Nanobody variants against YusQ

The target was the probable tautomerase YusQ from Bacillus subtilis.

Target sequence: PFVQIHLRSGRSEVWLQKLSRTIHQSMIEEINVPEDDYFQVIRQYEKSEFFYDPFYLQVERTDELIYIHFTLKQSRTTEQKKALYRSIASRIHSELGVRKEDVFIMLAGNQDEDWSFGNGRAQMIE

Starting nanobody sequence: QLQLVESGGGLVQAGGSMRLSCAASGTLPIIAMGWHRQAPGKQRELVARIHKGGTAYDDSVKGRFTISRDNTKNTVYLQMNSLKVEDTAVYYCAAYVRNPDDYTGSYDRYWGQGTQVTVSS

Structure prediction before any mutation:
């Protein structure tokens, strides 16, 4: 999987490292991601670059909002996805102090042929 | 500056009804209003909120409580029916304010002083 993490600026480097590891641990436990299958980026934004609706779908959001966008093979069940959402929100809350309402997750599924891990090769279908 | 004044609290027997009111005074742009409550020894929790996109209710009050808003008076109401002893709490009015020129989701939240609701068995 590839994970894109978007949030407002203002967190320490140690806090951001913990966020990354926390998300990866949920992926290991809930969707069977190998420990070394760890590919993430964190992007931090100023207020003028970060937009959200404070109440859409009756979830109250704040400037602490974190967008987490996954690209992963489309082989996980609905129940695995639900468990992943619960685990990520719970761990981020307990370990980093962010409200569960401020954890926003989106999954985009793809296929083995959609990956090149380097060298211009499609390692997953070779 | 925004001021919120709650009214309508008091003592009521279980099964009874009560209506809370909260009037907002000031010129700040309010995008949502609502009610939270805090029972002894517990954290303050959302009861109901109303905004342009609809209403939200805590599961414990759905079907019993109704939030409404009179935009001409900048006033929010909470109609509480079928009251239970566990509804006993201090009820706080909340207003959510956002500058209309601010295109982010950021807002400020203002609180009233609170009004006591006591439900006796």
């Amino acid at each position: 999987p590839f994970v894109q993490i978007h949030l407002r600026s203002g967190r320490s480097e140690v806090w951001l490292q913990k966020l990354s590891r926390t998300i990866h641990q949920s992926m290991i436990e809930e969707i069977n991601v190998p420990e070394d299958d760890y590919f993430q980026v964190i992007r931090q934004y100023e207020k003028s670059e970060f937009f959200y609706d404070p109440f859409y779908l009756q979830v109250e959001r704040t400037d602490e909002l974190i967008y987490i966008h996954f690209t992963l093979k489309q082989s996980r069940t609905t129940e695995q996805k639900k468990a992943l959402y619960r685990s990520i929100a719970s761990r981020i809350h307990s370990e980093l102090g962010v409200r569960k309402e401020d954890v926003f997750i989106m999954l985009a599924g793809n296929q083995d042929e959609d990956w090149s891990f380097g060298n211009g090769r499609a390692q997953m279908i070779e | 500056q925004l001021q919120l004044v709650e009214s309508g609290g008091g003592l009521v027997q279980a099964g009874g009804s009560m209506r809370l009111s909260c009037a907002a005074s000031g010129t700040l742009p309010i995008i949502a209003m609502g009610w939270h409550r805090q029972a002894p020894g517990k954290q303050r929790e959302l009861v109901a909120r109303i905004h342009k996109g609809g209403t939200a209710y805590d599961d414990s009050v759905k079907g019993r409580f109704t939030i409404s808003r009179d935009n001409t008076k900048n006033t929010v109401y909470l109609q509480m029916n079928s009251l239970k002893v566990e509804d006993t709490a201090v009820y706080y009015c909340a207003a959510y304010v956002r500058n209309p020129d601010d295109y982010t989701g950021s807002y400020d939240r203002y609180w009233g002083q609170g009004t006591q609701v006591t439900v006796s068995s």

All structures and binding effects were computed rather than measured.

Trial 1 made the swap T104Q in the binder's CDR3 (numbering runs sequentially along each chain). When it came to T104Q, predicted binding got worse. Neither version could be placed reliably on the target, so no contacts explained the difference. The starting sequence remained the working design.

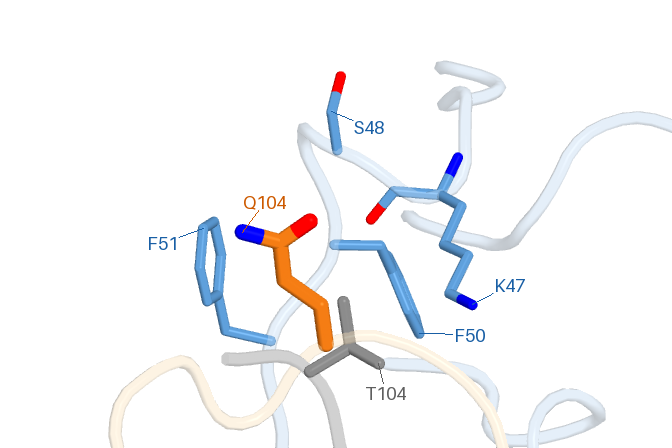
T104Q, with the old side chain in gray, the new one in orange, and target K47, S48, F50 and F51 in blue. Throughout, dashed lines are the polar contacts of just the one model drawn; the discussion ignores those that don't recur across predictions.

Following H51N in CDR2, trial 2, the complex was predicted to be more stable. The binder now took up a defined position, with N51 hydrogen bonding to target Q58. Two amides can pair as donor and acceptor, which may explain the benefit. H51N entered the working design.

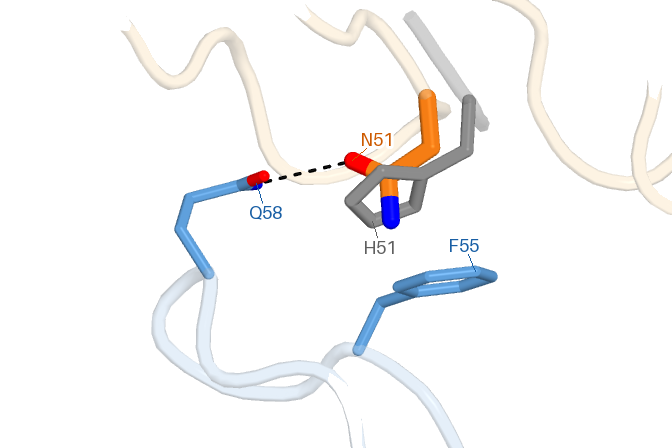
H51N beside target F55 and Q58.

In terms of predicted binding, P29D in CDR1, trial 3, was an improvement over the working design. Neither residue kept a steady contact with the target. Elsewhere, binder T104 and S106 gained hydrogen bonds to target K47 and T104 settled against target F51, while binder R98 left target P54. The benefit was probably indirect, perhaps through loop flexibility or charge. P29D was kept.

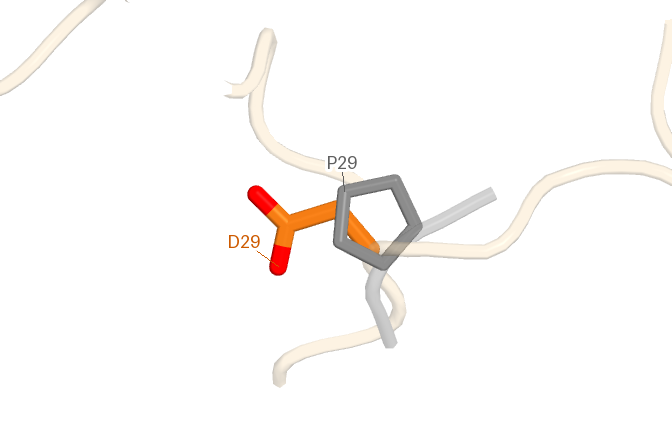
P29D, with no target residue near enough to draw.

When it came to G105T in CDR3, trial 4, modelled binding got far worse. Glycine had only grazed target Y52 and P54. Threonine packed against Y52 and hydrogen bonded to its backbone, but neighbouring binder T104 lost its own backbone bond to Y52, its hydrogen bond to target K47 and its contact with target F51. The branched side chain seemed to dislodge its neighbour.

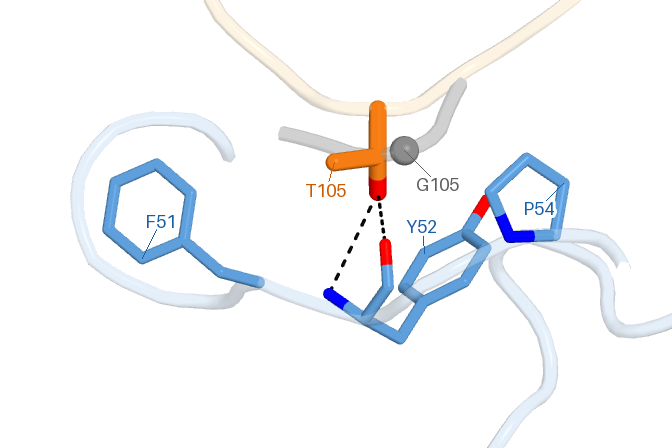
G105T with target F51, Y52 and P54.

Following G53L in CDR2, trial 5, the modelled complex was less stable. Leucine, like glycine, hardly reached target Q58, and binder S106 gained a backbone hydrogen bond to target Y52. These contacts did not explain the decline.

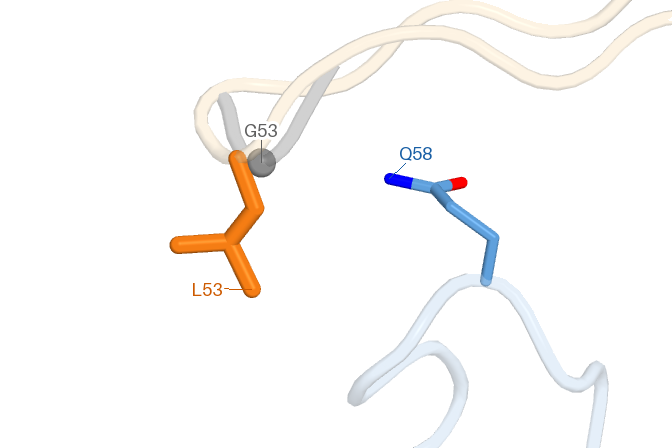
G53L near target Q58.

In terms of expected binding, N51H, trial 6, was a slight step backward. Histidine kept the hydrogen bond to target Q58, rested against target F55 and bonded to its backbone. The added contacts brought no advantage, although the margin for asparagine was small in this background.

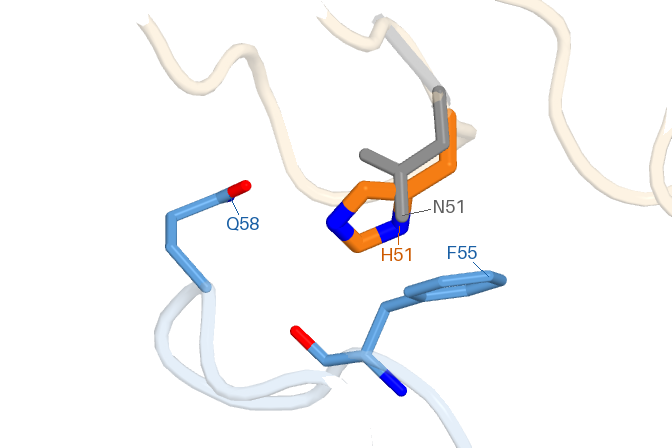
N51H beside target F55 and Q58.

With R49T in CDR2, trial 7, predicted binding got much worse. Arginine had lain against target F55 and formed a salt bridge with target E60, whereas the threonine variant had no reliable placement. A short, neutral side chain presumably supplied neither the reach nor the charge.

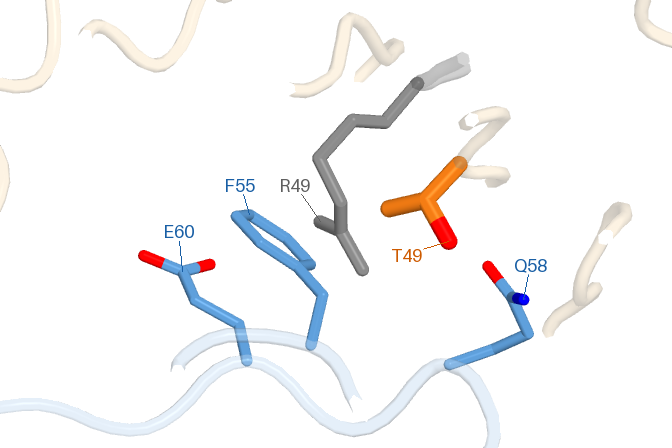
R49T with target F55, Q58 and E60.

Following Y107N in CDR3, trial 8, the complex was predicted to be far less stable. Tyrosine had packed against target P54 and E60 and hydrogen bonded to E60 and the backbone of target R61. With asparagine, the binder's position became uncertain. The small amide probably could not replace a broad ring with a hydroxyl at its tip.

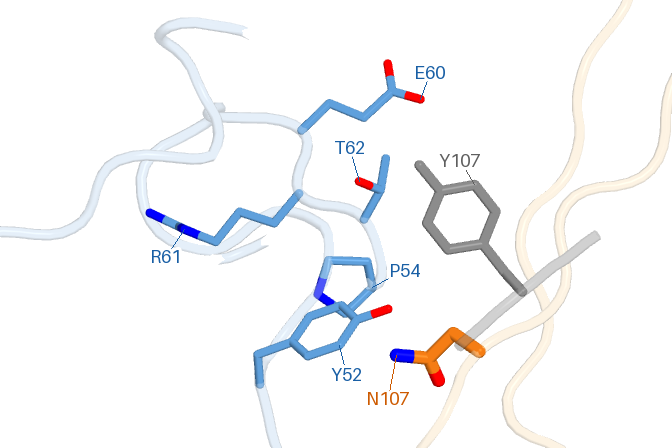
Y107N among target Y52, P54, E60, R61 and T62.

In terms of computed binding, N51Y, trial 9, was a step backward. Tyrosine retained the hydrogen bond to target Q58, packed against Q58 and target F55, and bonded to the F55 backbone. Binder A56, however, lost its contact with Q58. As with histidine, a ring added contacts without helping, suggesting that a compact amide fitted better.

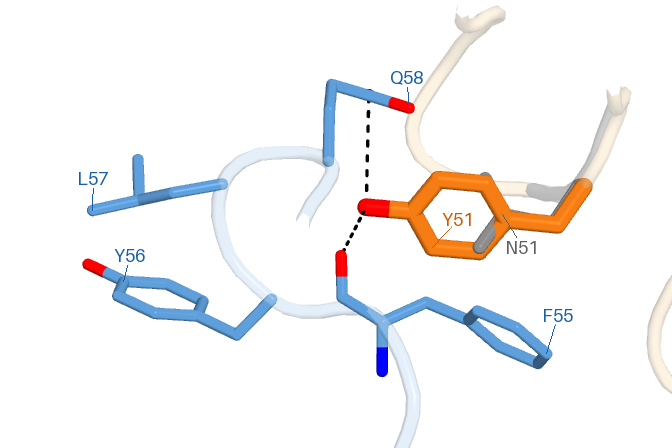
N51Y with target F55, Y56, L57 and Q58.

When it came to N51I, trial 10, predicted binding got worse. Isoleucine leaned on target F55, but its side chain could not hydrogen bond to target Q58, and binder I31 lost its own contact with F55. A new bond from the backbone of binder T55 to Q58 apparently did not compensate. The working design kept N51.

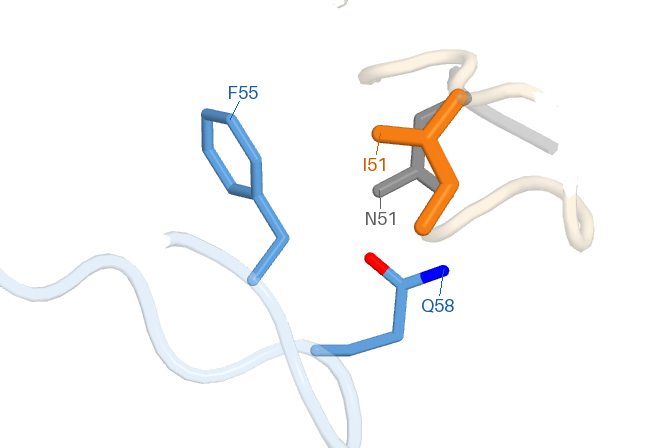
N51I beside target F55 and Q58.

Following R98Y in CDR3, trial 11, the modelled complex was much less stable. R98 had no lasting target contact in the working design, yet the tyrosine variant could not be positioned with confidence. The contacts offered no explanation, though arginine may have supported the loop's shape.

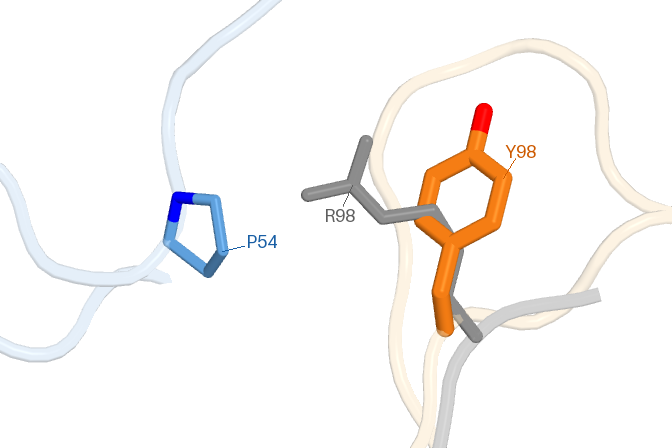
R98Y near target P54.

In terms of predicted binding, D102S in CDR3, trial 12, was a large step backward. Aspartate had formed a salt bridge with target K47, while serine made no steady contact. Binder T104 also lost its hold on K47 and its backbone bond to target Y52. Binder D101 and Y103 picked up contacts with K47, suggesting a loop rearranged for the worse.

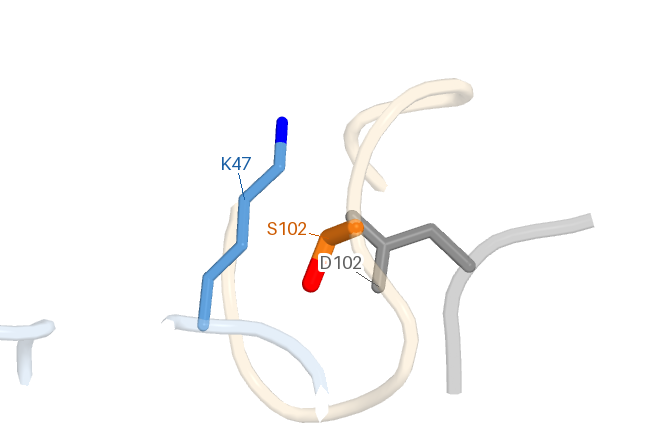
D102S with target K47.

With D102Q, trial 13, expected binding got worse. The neutral glutamine gave up the salt bridge to target K47 and found no lasting partner. Binder T104 lost its hydrogen bond to K47 and its packing against target F51. Polarity alone appeared insufficient at this position.

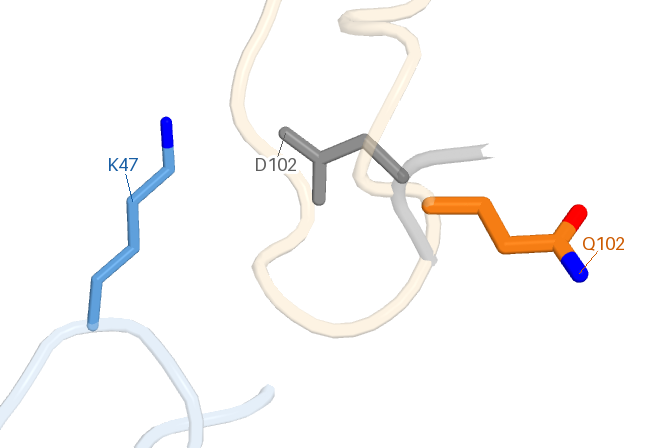
D102Q with target K47.

Following N99E in CDR3, trial 14, the complex was predicted to be more stable. Neither residue touched the target consistently, so direct contacts did not account for the gain. Extra negative charge on a loop that engaged target K47 was one possible cause. N99E joined H51N and P29D in the working design.

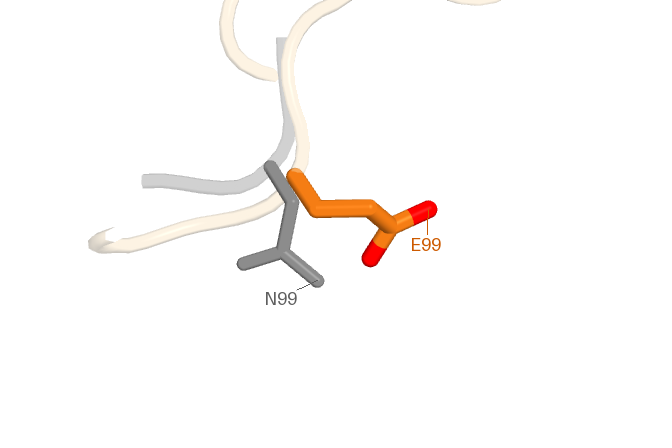
N99E, with no target residue within drawing range.

In terms of modelled binding, D102E, trial 15, was a step back from the working design. Glutamate preserved the salt bridge to target K47, but binder T104 and S106 lost their hydrogen bonds to that lysine, and T104 lost its backbone bond to target Y52. Length seemed to matter as well as charge, with one extra methylene enough to disturb the network.

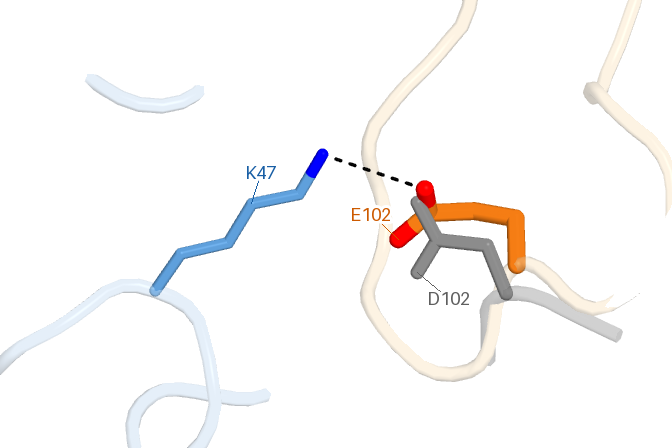
D102E with target K47.

When it came to S106D in CDR3, trial 16, predicted binding got far worse. Serine had hydrogen bonded to both K47 and D63 of the target, and the aspartate variant had no dependable placement. A hydroxyl can accept a bond from lysine while donating one to aspartate. A carboxylate would lack that donor and probably repel D63.

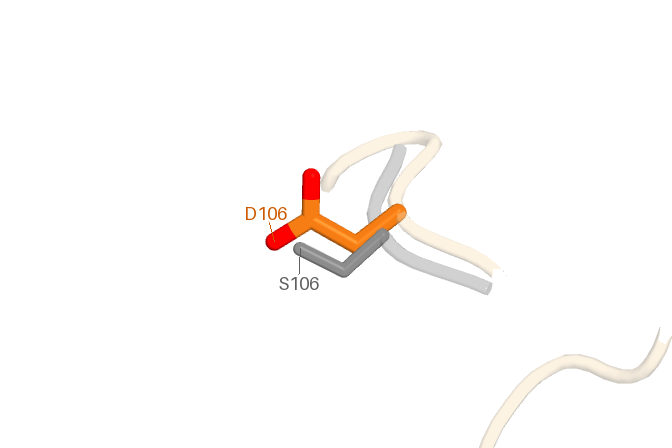
S106D, with the old binder laid onto the new pose and no target residue close enough to draw.

Following T104G, trial 17, the computed complex was far less stable. Glycine kept the backbone bond to target Y52 but lost threonine's hydrogen bond to target K47 and its packing against K47 and target F51. Binder S106 also let go of K47. Binder E99 gained a salt bridge to that lysine but came near the like-charged target D63. Backbone pairing alone was apparently not enough.

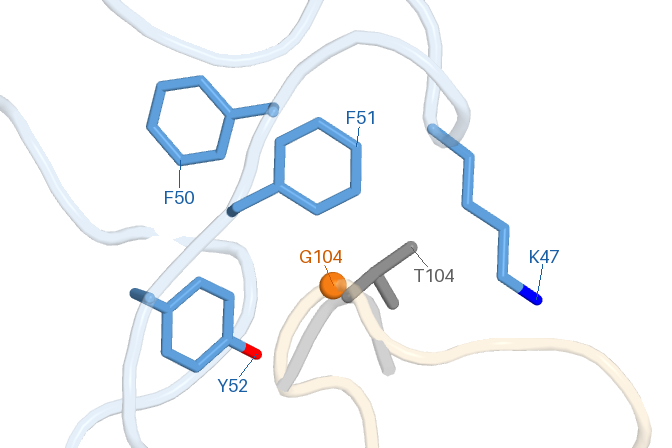
T104G with target K47, F50, F51 and Y52.

In terms of predicted binding, D102R, trial 18, was a large step backward. Arginine made no steady contact in place of the salt bridge, consistent with repulsion from target K47. Binder E99 and D101 paired with the lysine instead, but binder T104 lost its contacts with target K47 and F51. Salt bridges from other positions did not appear to substitute for the original arrangement.

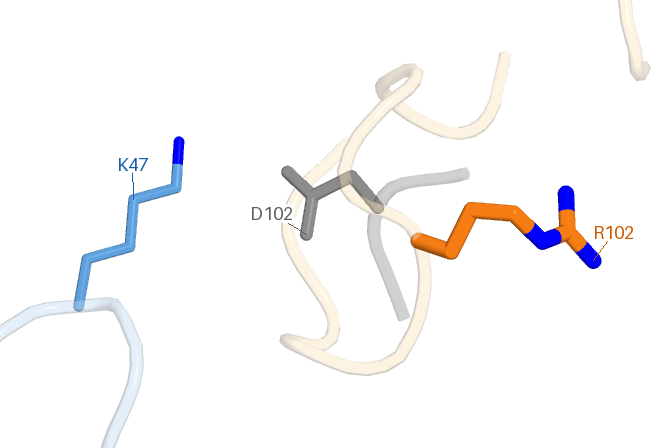
D102R with target K47.

With D102W, trial 19, modelled binding got much worse. Tryptophan only brushed target K47, which formed a salt bridge with binder E99 instead. Binder T104 lost its hydrogen bond to K47, its packing against target F51 and its backbone bond to target Y52. Every replacement of D102 had cost that hydrogen bond to K47, suggesting that aspartate held the lysine and the loop in register.

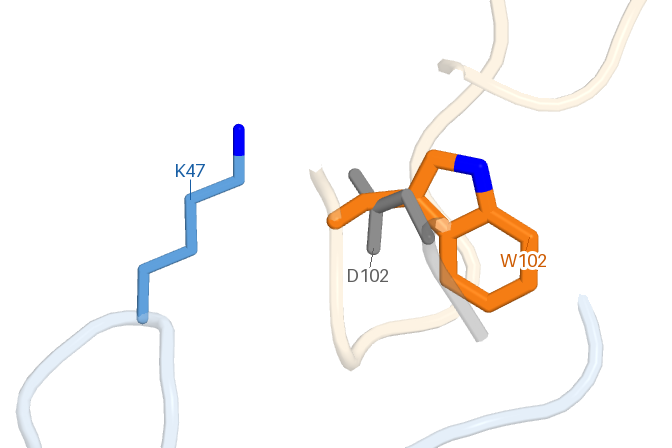
D102W with target K47.

The best design overall was P29D/H51N/N99E. Its predicted binding was far better than that of the start, and its interface was modelled with moderate confidence.

Final sequence: QLQLVESGGGLVQAGGSMRLSCAASGTLDIIAMGWHRQAPGKQRELVARINKGGTAYDDSVKGRFTISRDNTKNTVYLQMNSLKVEDTAVYYCAAYVREPDDYTGSYDRYWGQGTQVTVSS

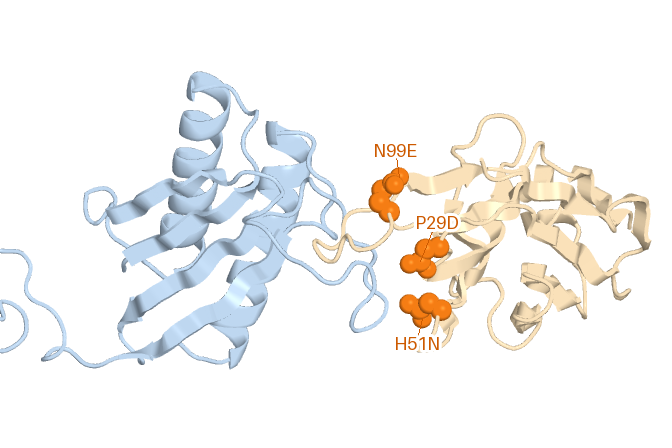
The whole final complex, with the target in pale blue, the binder in pale orange and the side chains that differ from the start as orange spheres.

Against this largely loop-formed site, the predictions favored a closely fitted polar network around target K47. It called for a short acid at binder position 102, a threonine at 104 that both hydrogen bonded to K47 and packed against target F51, and a small hydroxyl at 106 bridging target K47 and D63. Glycine at binder position 105 appeared to leave room for the T104 backbone to pair with target Y52.

Around target P54, F55 and E60, the predictions favored a long cationic side chain at binder position 49 and a hydrogen-bonding aromatic at 107. Binder I31, A32 and Y96 also packed against F55, and binder R109 formed a salt bridge with E60, though none of these four was varied. Facing target Q58, the compact amide of binder N51 did better than tyrosine or isoleucine and slightly better than histidine. Away from steady contact, the preferred binder residues were acids at 29 and 99, arginine at 98 and glycine at 53.

The predictions argued against shortening binder R49 or Y107, stripping the side chain from T104, changing the charge or length of D102, placing an acid at 106, or adding bulk at 53 or 105. New contacts did not pay off when they came at the expense of the network around target K47.